The target is LSm5, a small protein that joins six relatives in a ring gripping the end of U6 snRNA. The chain modelled here may be only one domain of it.

Target sequence: MASQLLPLELIDKCVGSKIWVVMKGDKEFTGTLTGFDDYVNMVLEDVIEFDHQSGSQTKLPKILLNGNGIAMLVPGGEGPIGGS

The binder is a minibinder of 79 residues, numbered, like the target, from the start of its chain.

Starting binder sequence: SEELEEIRKRLRIVEVEDFLVIVIPLRESDSVDDVMRAITEILREEGYGDFEPIGSMEFIRSVKKRKERYFNVLFRRAQ

Predicted starting complex, target first:
């Protein structure tokens, strides 16, 4: 389901760029995509975590995102909805 | 048209080589089919007529006390 919107070819083209990742839960992340695998597990660096349940933002130097939890990837690192 | 311009205002388009990533917040009055048709027409007007949709989904963001519906479409250049 999520893999149809996360083709590995698109993800590969985003390596080295800032991306915005929306999780299936209440979390979103922005950060630089530094690596990924065939299961769409992703490593991001210079990360900002947005927790919509608490309203908090947390800076993290690095994070590993499990591909099973990813709903959407938007290249560019901007949240098109949060930027208004 | 006026309906297309309203949707264009809400529409986010991000191009990565031969992919387009589209995100739009949905209003309660929006029909997903109508929004999809509008996106297709807008893409033609913007010079992306050679891109075809390869997948779409709706998702919900929970922002504080509100639930917001969004529509996400992935396009790829034909060929």
């Amino acid at each position: 389901m999520a893999s149809q919107l996360l083709p590995l070819e698109l993800i590969d083209k985003c390596v080295g760029s800032k991306i915005w990742v929306v999780m299936k839960g209440d979390k979103e992340f922005t950060g630089t995509l530094t690596g990924f695998d065939d299961y769409v597990n992703m490593v991001l660096e210079d990360v900002i975590e947005f927790d919509h349940q608490s309203g908090s933002q947390t800076k993290l130097p690095k994070i590993l995102l499990n591909g099973n939890g990813i709903a959407m990837l938007v290249p560019g690192g901007e949240g098109p909805i949060g930027g208004s | 048209s006026e309906e297309l311009e309203e949707i264009r205002k809400r529409l986010r388009i991000v191009e990565v080589e031969d992919f387009l990533v589209i995100v739009i917040p949905l209003r309660e009055s929006d029909s997903v089919d109508d929004v999809m048709r509008a996106i297709t027409e807008i893409l033609r007007e913007e010079g992306y007529g050679d891109f075809e949709p390869i997948g779409s989904m709706e998702f919900i963001r929970s922002v504080k006390k509100r639930k917001e519906r969004y529509f996400n479409v992935l396009f790829r250049r034909a060929q």

The site on LSm5 mixes greasy and charged ground. L5, P7 and L10 form one oily stretch, and M72, V74 and P75 another. Among them sit charged residues: E9 and K13 on a helix, E28 on a strand. The starting binder covers this surface mostly with its four strands.

All the structures and binding outcomes below are computed from predicted complexes; nothing has been measured. Each trial changes the parent, meaning the best design so far, and its substitutions are carried forward only if the variant is predicted to bind better.

## Trial 1: D18→Q + E68→F

D18 lies in a binder loop, where it forms a salt bridge with the target's K13 but also sits near E9, a like charge. E68, on strand 4, has no steady contact with the target. Is the effect of D18→Q + E68→F on affinity positive, negative, or null?

Negative, by prediction, and by a large margin, so the parent stays as it was. The model settles on no reliable placement for the variant, so no new contacts can be read. Glutamine is neutral and cannot keep the charge pairing with K13, which may be part of the cost, though F68 could matter as well.

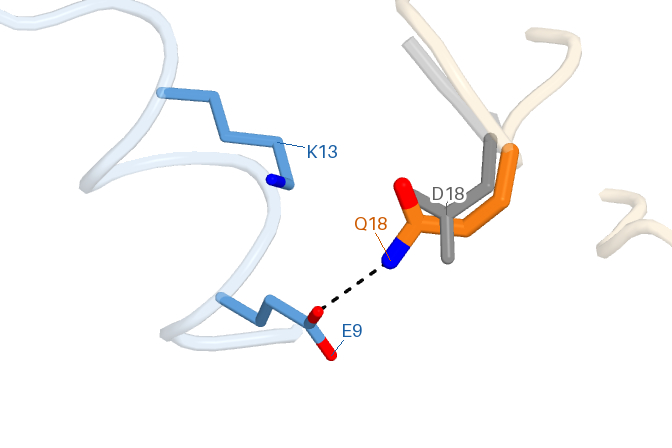
D18→Q near the target's E9 and K13, with the old side chain in gray, the new one in orange and the target's residues in blue. Only one of the repeated predictions is pictured each time, with dashes for its possible hydrogen bonds; the text counts only contacts that most of the models share.

## Trial 2: K64→G + Y70→W

K64, in a loop, only grazes the target's H52. Y70, on strand 4, rests against I81. How would you categorise K64→G + Y70→W: affinity-enhancing, affinity-reducing, or affinity-neutral?

The prediction is affinity-enhancing, and both substitutions join the parent. W70 now stacks against the target's W20, while G64 still only grazes H52. Elsewhere, V21 reaches L10, although V23 lets go of I81. Tryptophan's larger aromatic surface probably suits W20, but the glycine's share is unknown.

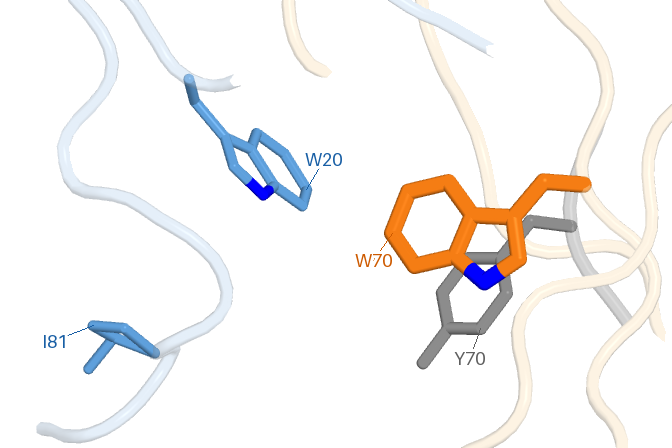
Y70→W beside the target's W20 and I81.

## Trial 3: L74→N + R76→A

Both residues are on strand 4. L74 nestles among the target's L5, P7 and L10, and R76 forms a salt bridge with E9, with the like-charged K13 nearby. What does L74→N + R76→A do to the strength of the complex?

It weakens it, according to the model, and the parent is kept. N74 has only a faint touch on L5 and L6, and A76 reaches nothing steadily. D18 also loses its salt bridge with K13. A polar side chain among greasy ones and a lost charge pair could each contribute; the trial cannot separate them.

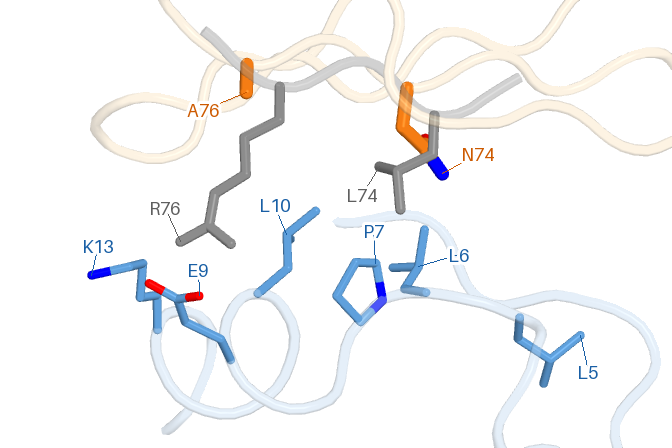
L74→N and R76→A, with the target's L5, L6, P7, E9, L10 and K13.

## Trial 4: R61→Y + L74→S

R61, on strand 3, forms a salt bridge with the target's E28, and its side chain hydrogen-bonds to the backbone of P80. L74 still sits against L5, P7 and L10. How would you characterise the binding outcome of R61→Y + L74→S?

Badly impaired binding is predicted, and neither substitution is kept. The variant's placement is too uncertain to show what Y61 or S74 touches. Tyrosine has no positive charge to offer E28, and serine is small and polar where leucine was greasy, so either may hurt.

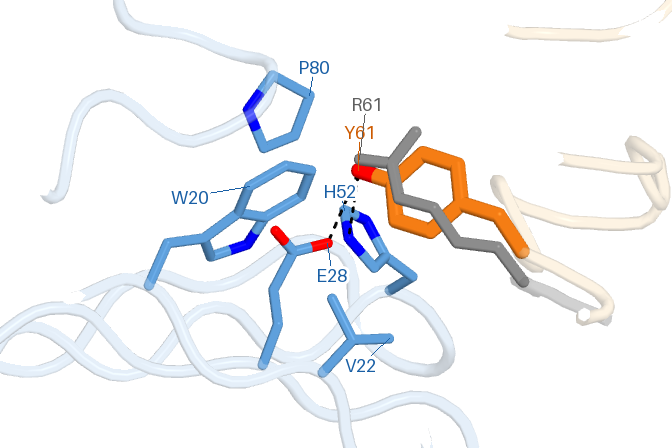
R61→Y near the target's W20, V22, E28, H52 and P80.

## Trial 5: S56→F + W70→Y

S56, on strand 3, just grazes the target's L5, while W70 lies against W20. Does the S56→F + W70→Y variant hold on to the target more tightly?

Seemingly not; its grip is predicted to loosen greatly, and the parent stands. F56 gains nothing beyond the same light touch on L5. Y70 returns to I81 and its side chain hydrogen-bonds to that residue's backbone, but contact with W20 is gone. V21 also loses L10, and R61 no longer packs against E28. Losing the aromatic pairing with W20 may matter, yet these contacts don't fully explain so large a drop.

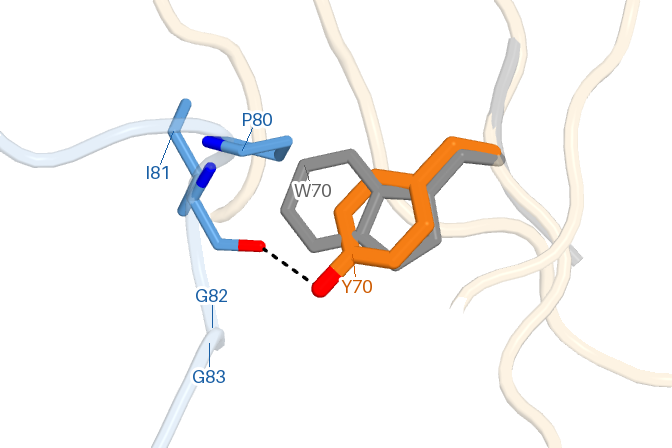
W70→Y near the target's P80, I81, G82 and G83, with the old binder laid onto the new pose.

## Trial 6: F59→E + R76→Y

F59, on strand 3, is pressed against the target's V22 and M72. R76 keeps its salt bridge with E9. Is the effect of F59→E + R76→Y on affinity positive, negative, or null?

Negative and large, the model suggests, so the parent is unchanged. No trustworthy pose emerges to show new contacts. Glutamate would put a charge against greasy residues, and tyrosine cannot replace arginine's charge; both are plausible costs.

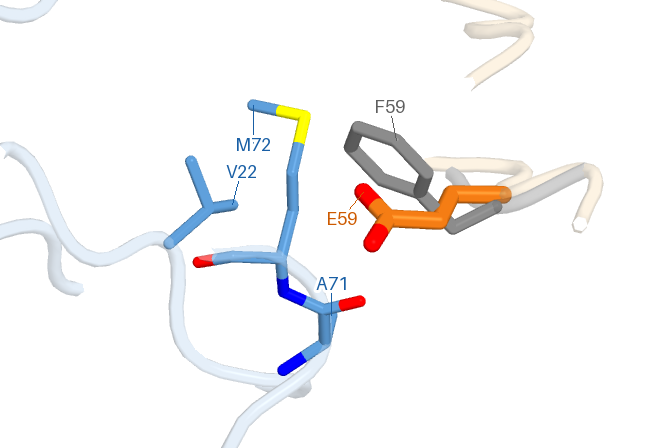
F59→E near the target's V22, A71 and M72, with the variant laid onto the earlier design's pose.

## Trial 7: E17→Q + F59→V

E17, in a loop, forms a salt bridge with the target's K13, and F59 again covers V22 and M72. Would you categorise E17→Q + F59→V as affinity-enhancing, affinity-reducing, or affinity-neutral?

Strongly affinity-reducing, in the prediction, and both are dropped. Again the modelled placement is unreliable. Glutamine gives up the charge facing K13, and valine is much smaller than phenylalanine, so the fall may come from either or both.

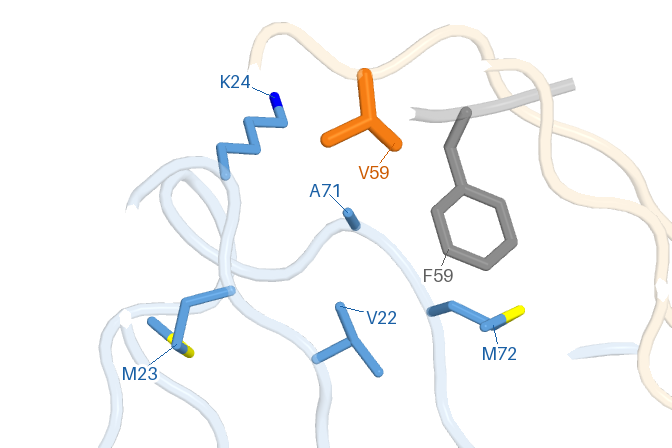
F59→V near the target's V22, M23, K24, A71 and M72.

## Trial 8: M57→I + R61→H

M57, on strand 3, touches the target's Q4 and L5. R61 pairs with E28 and bonds to the backbone of P80. What does M57→I + R61→H do to the strength of the complex?

It is expected to weaken it severely, and the parent stays. The new side chains have no dependable position. Histidine is mostly uncharged at neutral pH, so a weaker attraction to E28 is one likely reason; the part played by I57 is unclear, since it is still greasy.

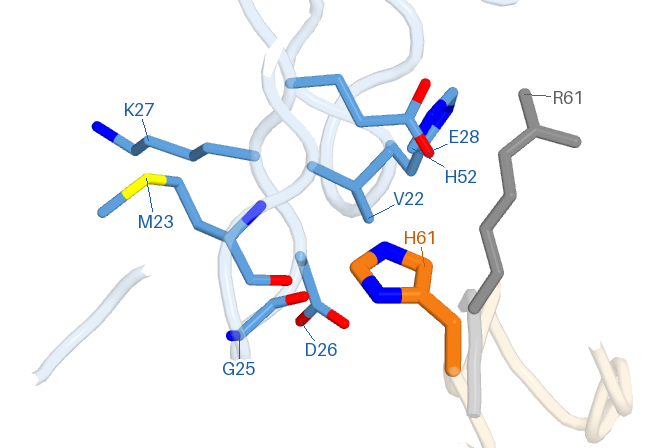
R61→H near the target's V22, M23, G25, D26, K27, E28 and H52, with the variant laid onto the earlier design's pose.

## Trial 9: F19→H + L74→F

F19, on strand 2, lies over the target's E9, L10 and K13. L74 fits against L5, P7 and L10. How would you characterise the binding outcome of F19→H + L74→F?

The prediction is impaired binding, and the parent is kept. H19 still meets E9 and L10 but not K13. F74 meets L6 and L10 but gives up L5 and P7. Some contacts are even gained, including a hydrogen bond from N72's side chain to the backbone of L73. F74 is as greasy as leucine but bulkier, so its shape may fit less well.

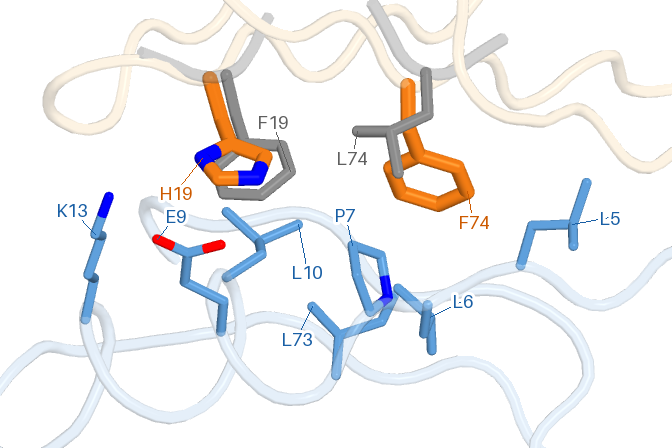
F19→H and L74→F, with the target's L5, L6, P7, E9, L10, K13 and L73.

## Trial 10: F59→I + S62→F

F59 covers the target's V22 and M72, and S62, also on strand 3, lies by D26. Does the F59→I + S62→F variant hold on to the target more tightly?

Seemingly yes, in the model, and both substitutions enter the parent. I59 keeps M72 and adds A71, though it leaves V22. F62 spreads over K24, G25 and D26. Isoleucine stays greasy and is larger than valine, which may be why it is tolerated here, while F62 simply covers more surface. Which one helps is not settled.

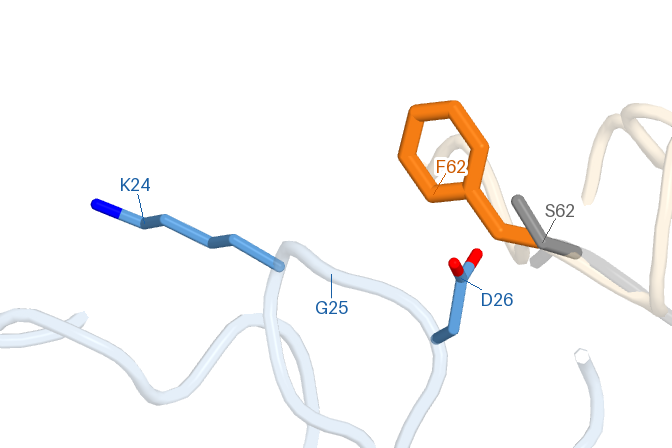
S62→F over the target's K24, G25 and D26.

## Trial 11: E17→N + F19→H

E17 holds its salt bridge with the target's K13, and F19 lies over E9, L10 and K13. Is the effect of E17→N + F19→H on affinity positive, negative, or null?

Negative, and heavily so, by prediction; the parent remains. The variant's pose is too doubtful to read. Asparagine, like the glutamine tried earlier, is neutral and loses the attraction to K13. That fits the result, but H19 is changed at the same time.

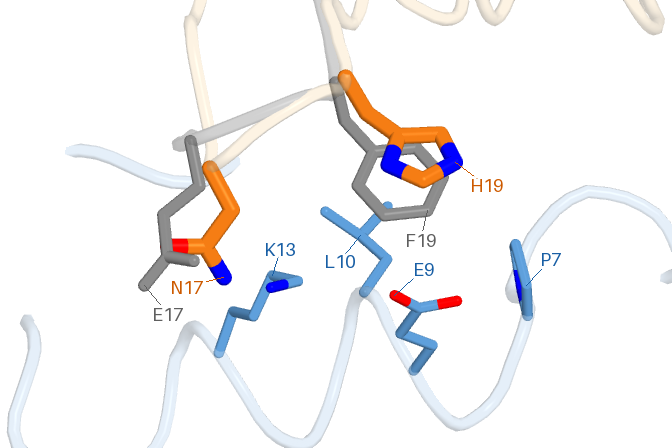
E17→N and F19→H near the target's P7, E9, L10 and K13, with the variant laid onto the earlier design's pose.

## Trial 12: V16→A + R61→K

V16, on strand 1, touches the target's L10, K13 and P75, and R61 pairs with E28. Would you categorise V16→A + R61→K as affinity-enhancing, affinity-reducing, or affinity-neutral?

Affinity-reducing, the model predicts, by a wide margin, so neither is kept. New contacts cannot be trusted. Alanine offers less greasy surface to L10 and P75, a likely cost. Lysine keeps the positive charge, so if it contributes to the loss, charge alone is not what the position needs.

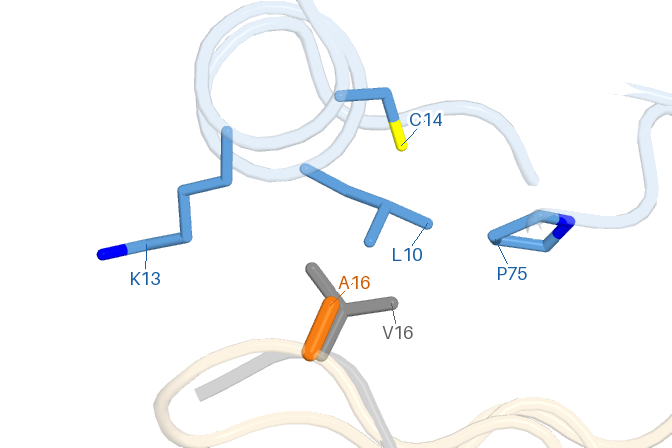
V16→A near the target's L10, K13, C14 and P75, with the variant laid onto the earlier design's pose.

## Trial 13: E17→D + N72→Q

E17 pairs with the target's K13. N72, on strand 4, sits against L5 and M72. What does E17→D + N72→Q do to the strength of the complex?

It strengthens it, by prediction, and both are carried forward. D17 keeps the salt bridge with K13. Q72 keeps L5 and M72, and its side chain adds a hydrogen bond to the backbone of L73. Nearby, R12 now reaches I81 and V21 reaches L6, while F62 lets go of K24. The preserved charge and the added hydrogen bond both fit the gain.

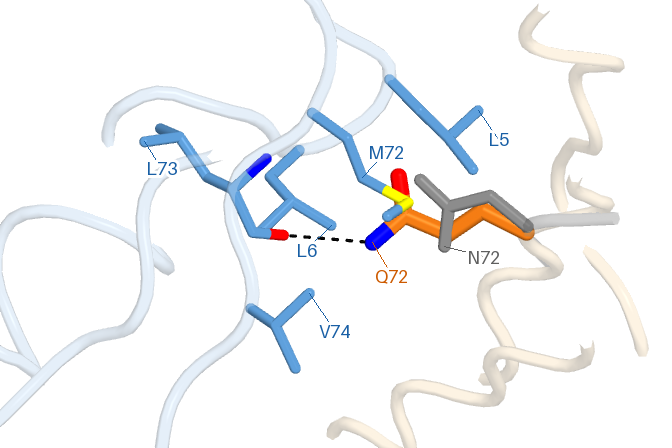
N72→Q near the target's L5, L6, M72, L73 and V74.

## Trial 14: L74→D + R76→I

L74 rests on the target's L5 and P7, and R76 forms its salt bridge with E9. How would you characterise the binding outcome of L74→D + R76→I?

Severely impaired binding is predicted, and the parent is unchanged. The model gives no firm pose. Aspartate puts a charge on greasy ground, and isoleucine leaves E9 without a partner; the two costs cannot be told apart.

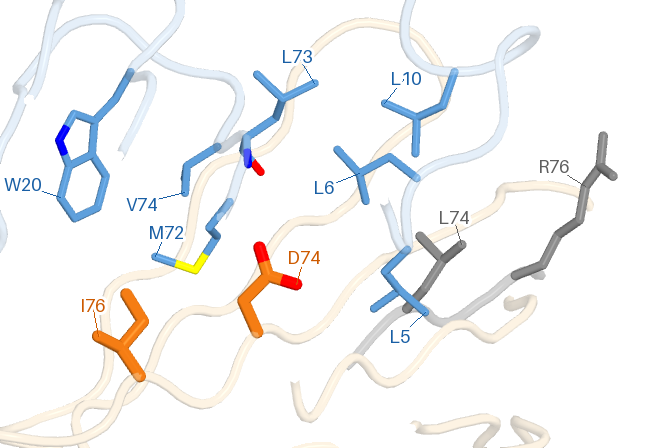
L74→D and R76→I near the target's L5, L6, L10, W20, M72, L73 and V74, with the variant laid onto the earlier design's pose.

## Trial 15: F19→V + Q72→D

F19 now covers the target's P7, E9 and L10. Q72 touches L5 and M72 and bonds to the backbone of L73. Does the F19→V + Q72→D variant hold on to the target more tightly?

Seemingly not; its grip is predicted to loosen greatly, and the parent stands. V19 just grazes L10, D72 just grazes M72, and the hydrogen bond to L73 is gone. The whole pose shifts, and R12 and V23 both lose I81. Valine's smaller size and aspartate's charge beside greasy residues are likely contributors.

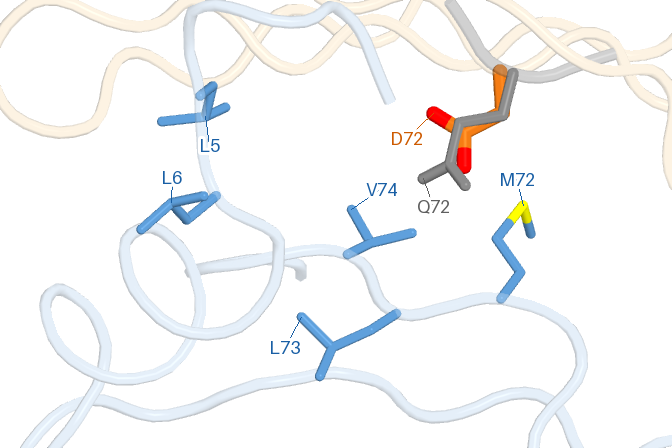
Q72→D near the target's L5, L6, M72, L73 and V74.

## Trial 16: F19→D + R61→H

F19 covers the target's P7, E9 and L10, while R61 touches V22 and pairs with E28. Is the effect of F19→D + R61→H on affinity positive, negative, or null?

Negative, and strongly, in the model's estimate, so the parent is kept. D19 retains only L10, and H61 retains V22 but loses E28. V16 regains K13, yet R12, V23 and W70 all lose I81. Swapping a broad greasy ring for a small charged group, and losing the pairing with E28, both fit the fall.

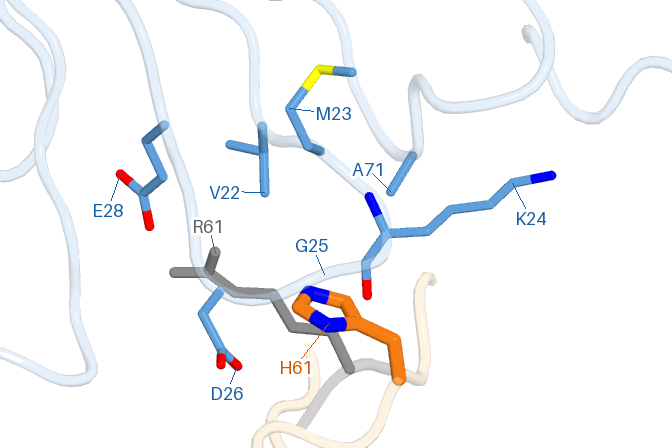
R61→H near the target's V22, M23, K24, G25, D26, E28 and A71.

## The best design

The best design is the parent that emerges from trial 13. It differs from the start by E17→D, F59→I, S62→F, K64→G, Y70→W and N72→Q, and is predicted to bind far better.

Final binder sequence: SEELEEIRKRLRIVEVDDFLVIVIPLRESDSVDDVMRAITEILREEGYGDFEPIGSMEIIRFVGKRKERWFQVLFRRAQ

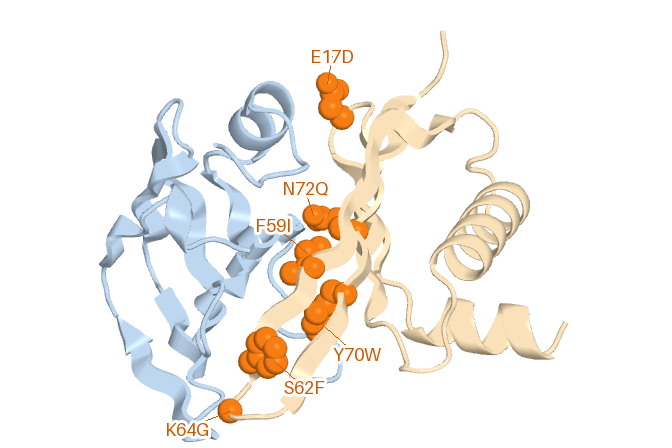
The whole final complex, with the target in pale blue, the binder in pale orange and the side chains that differ from the start as orange spheres.

## What this target wants from a binder

The predictions favor greasy side chains over the target's oily patches. Position 74 does best with leucine against L5 and P7: asparagine, serine, aspartate and bulkier phenylalanine all come with losses. Position 19 favors phenylalanine over histidine, valine or aspartate. At 59, isoleucine sits in the improved design, while valine and glutamate appear in much weaker ones. Valine at 16 looks worth keeping.

Charge seems to matter at the edges. Position 17 favors a negative side chain facing K13, since aspartate is accepted and both neutral amides accompany large falls. Arginine is the safest choice at 76, facing E9, and at 61, facing E28, where even lysine comes with a loss.

On strand 4, tryptophan at 70 is favored for reaching W20, and glutamine at 72 for its bond to the backbone of L73. Things to avoid are charges set against L5 and M72, and neutral replacements in the salt bridges. Nearly all of this rests on paired substitutions, so each lesson about a single position remains an inference.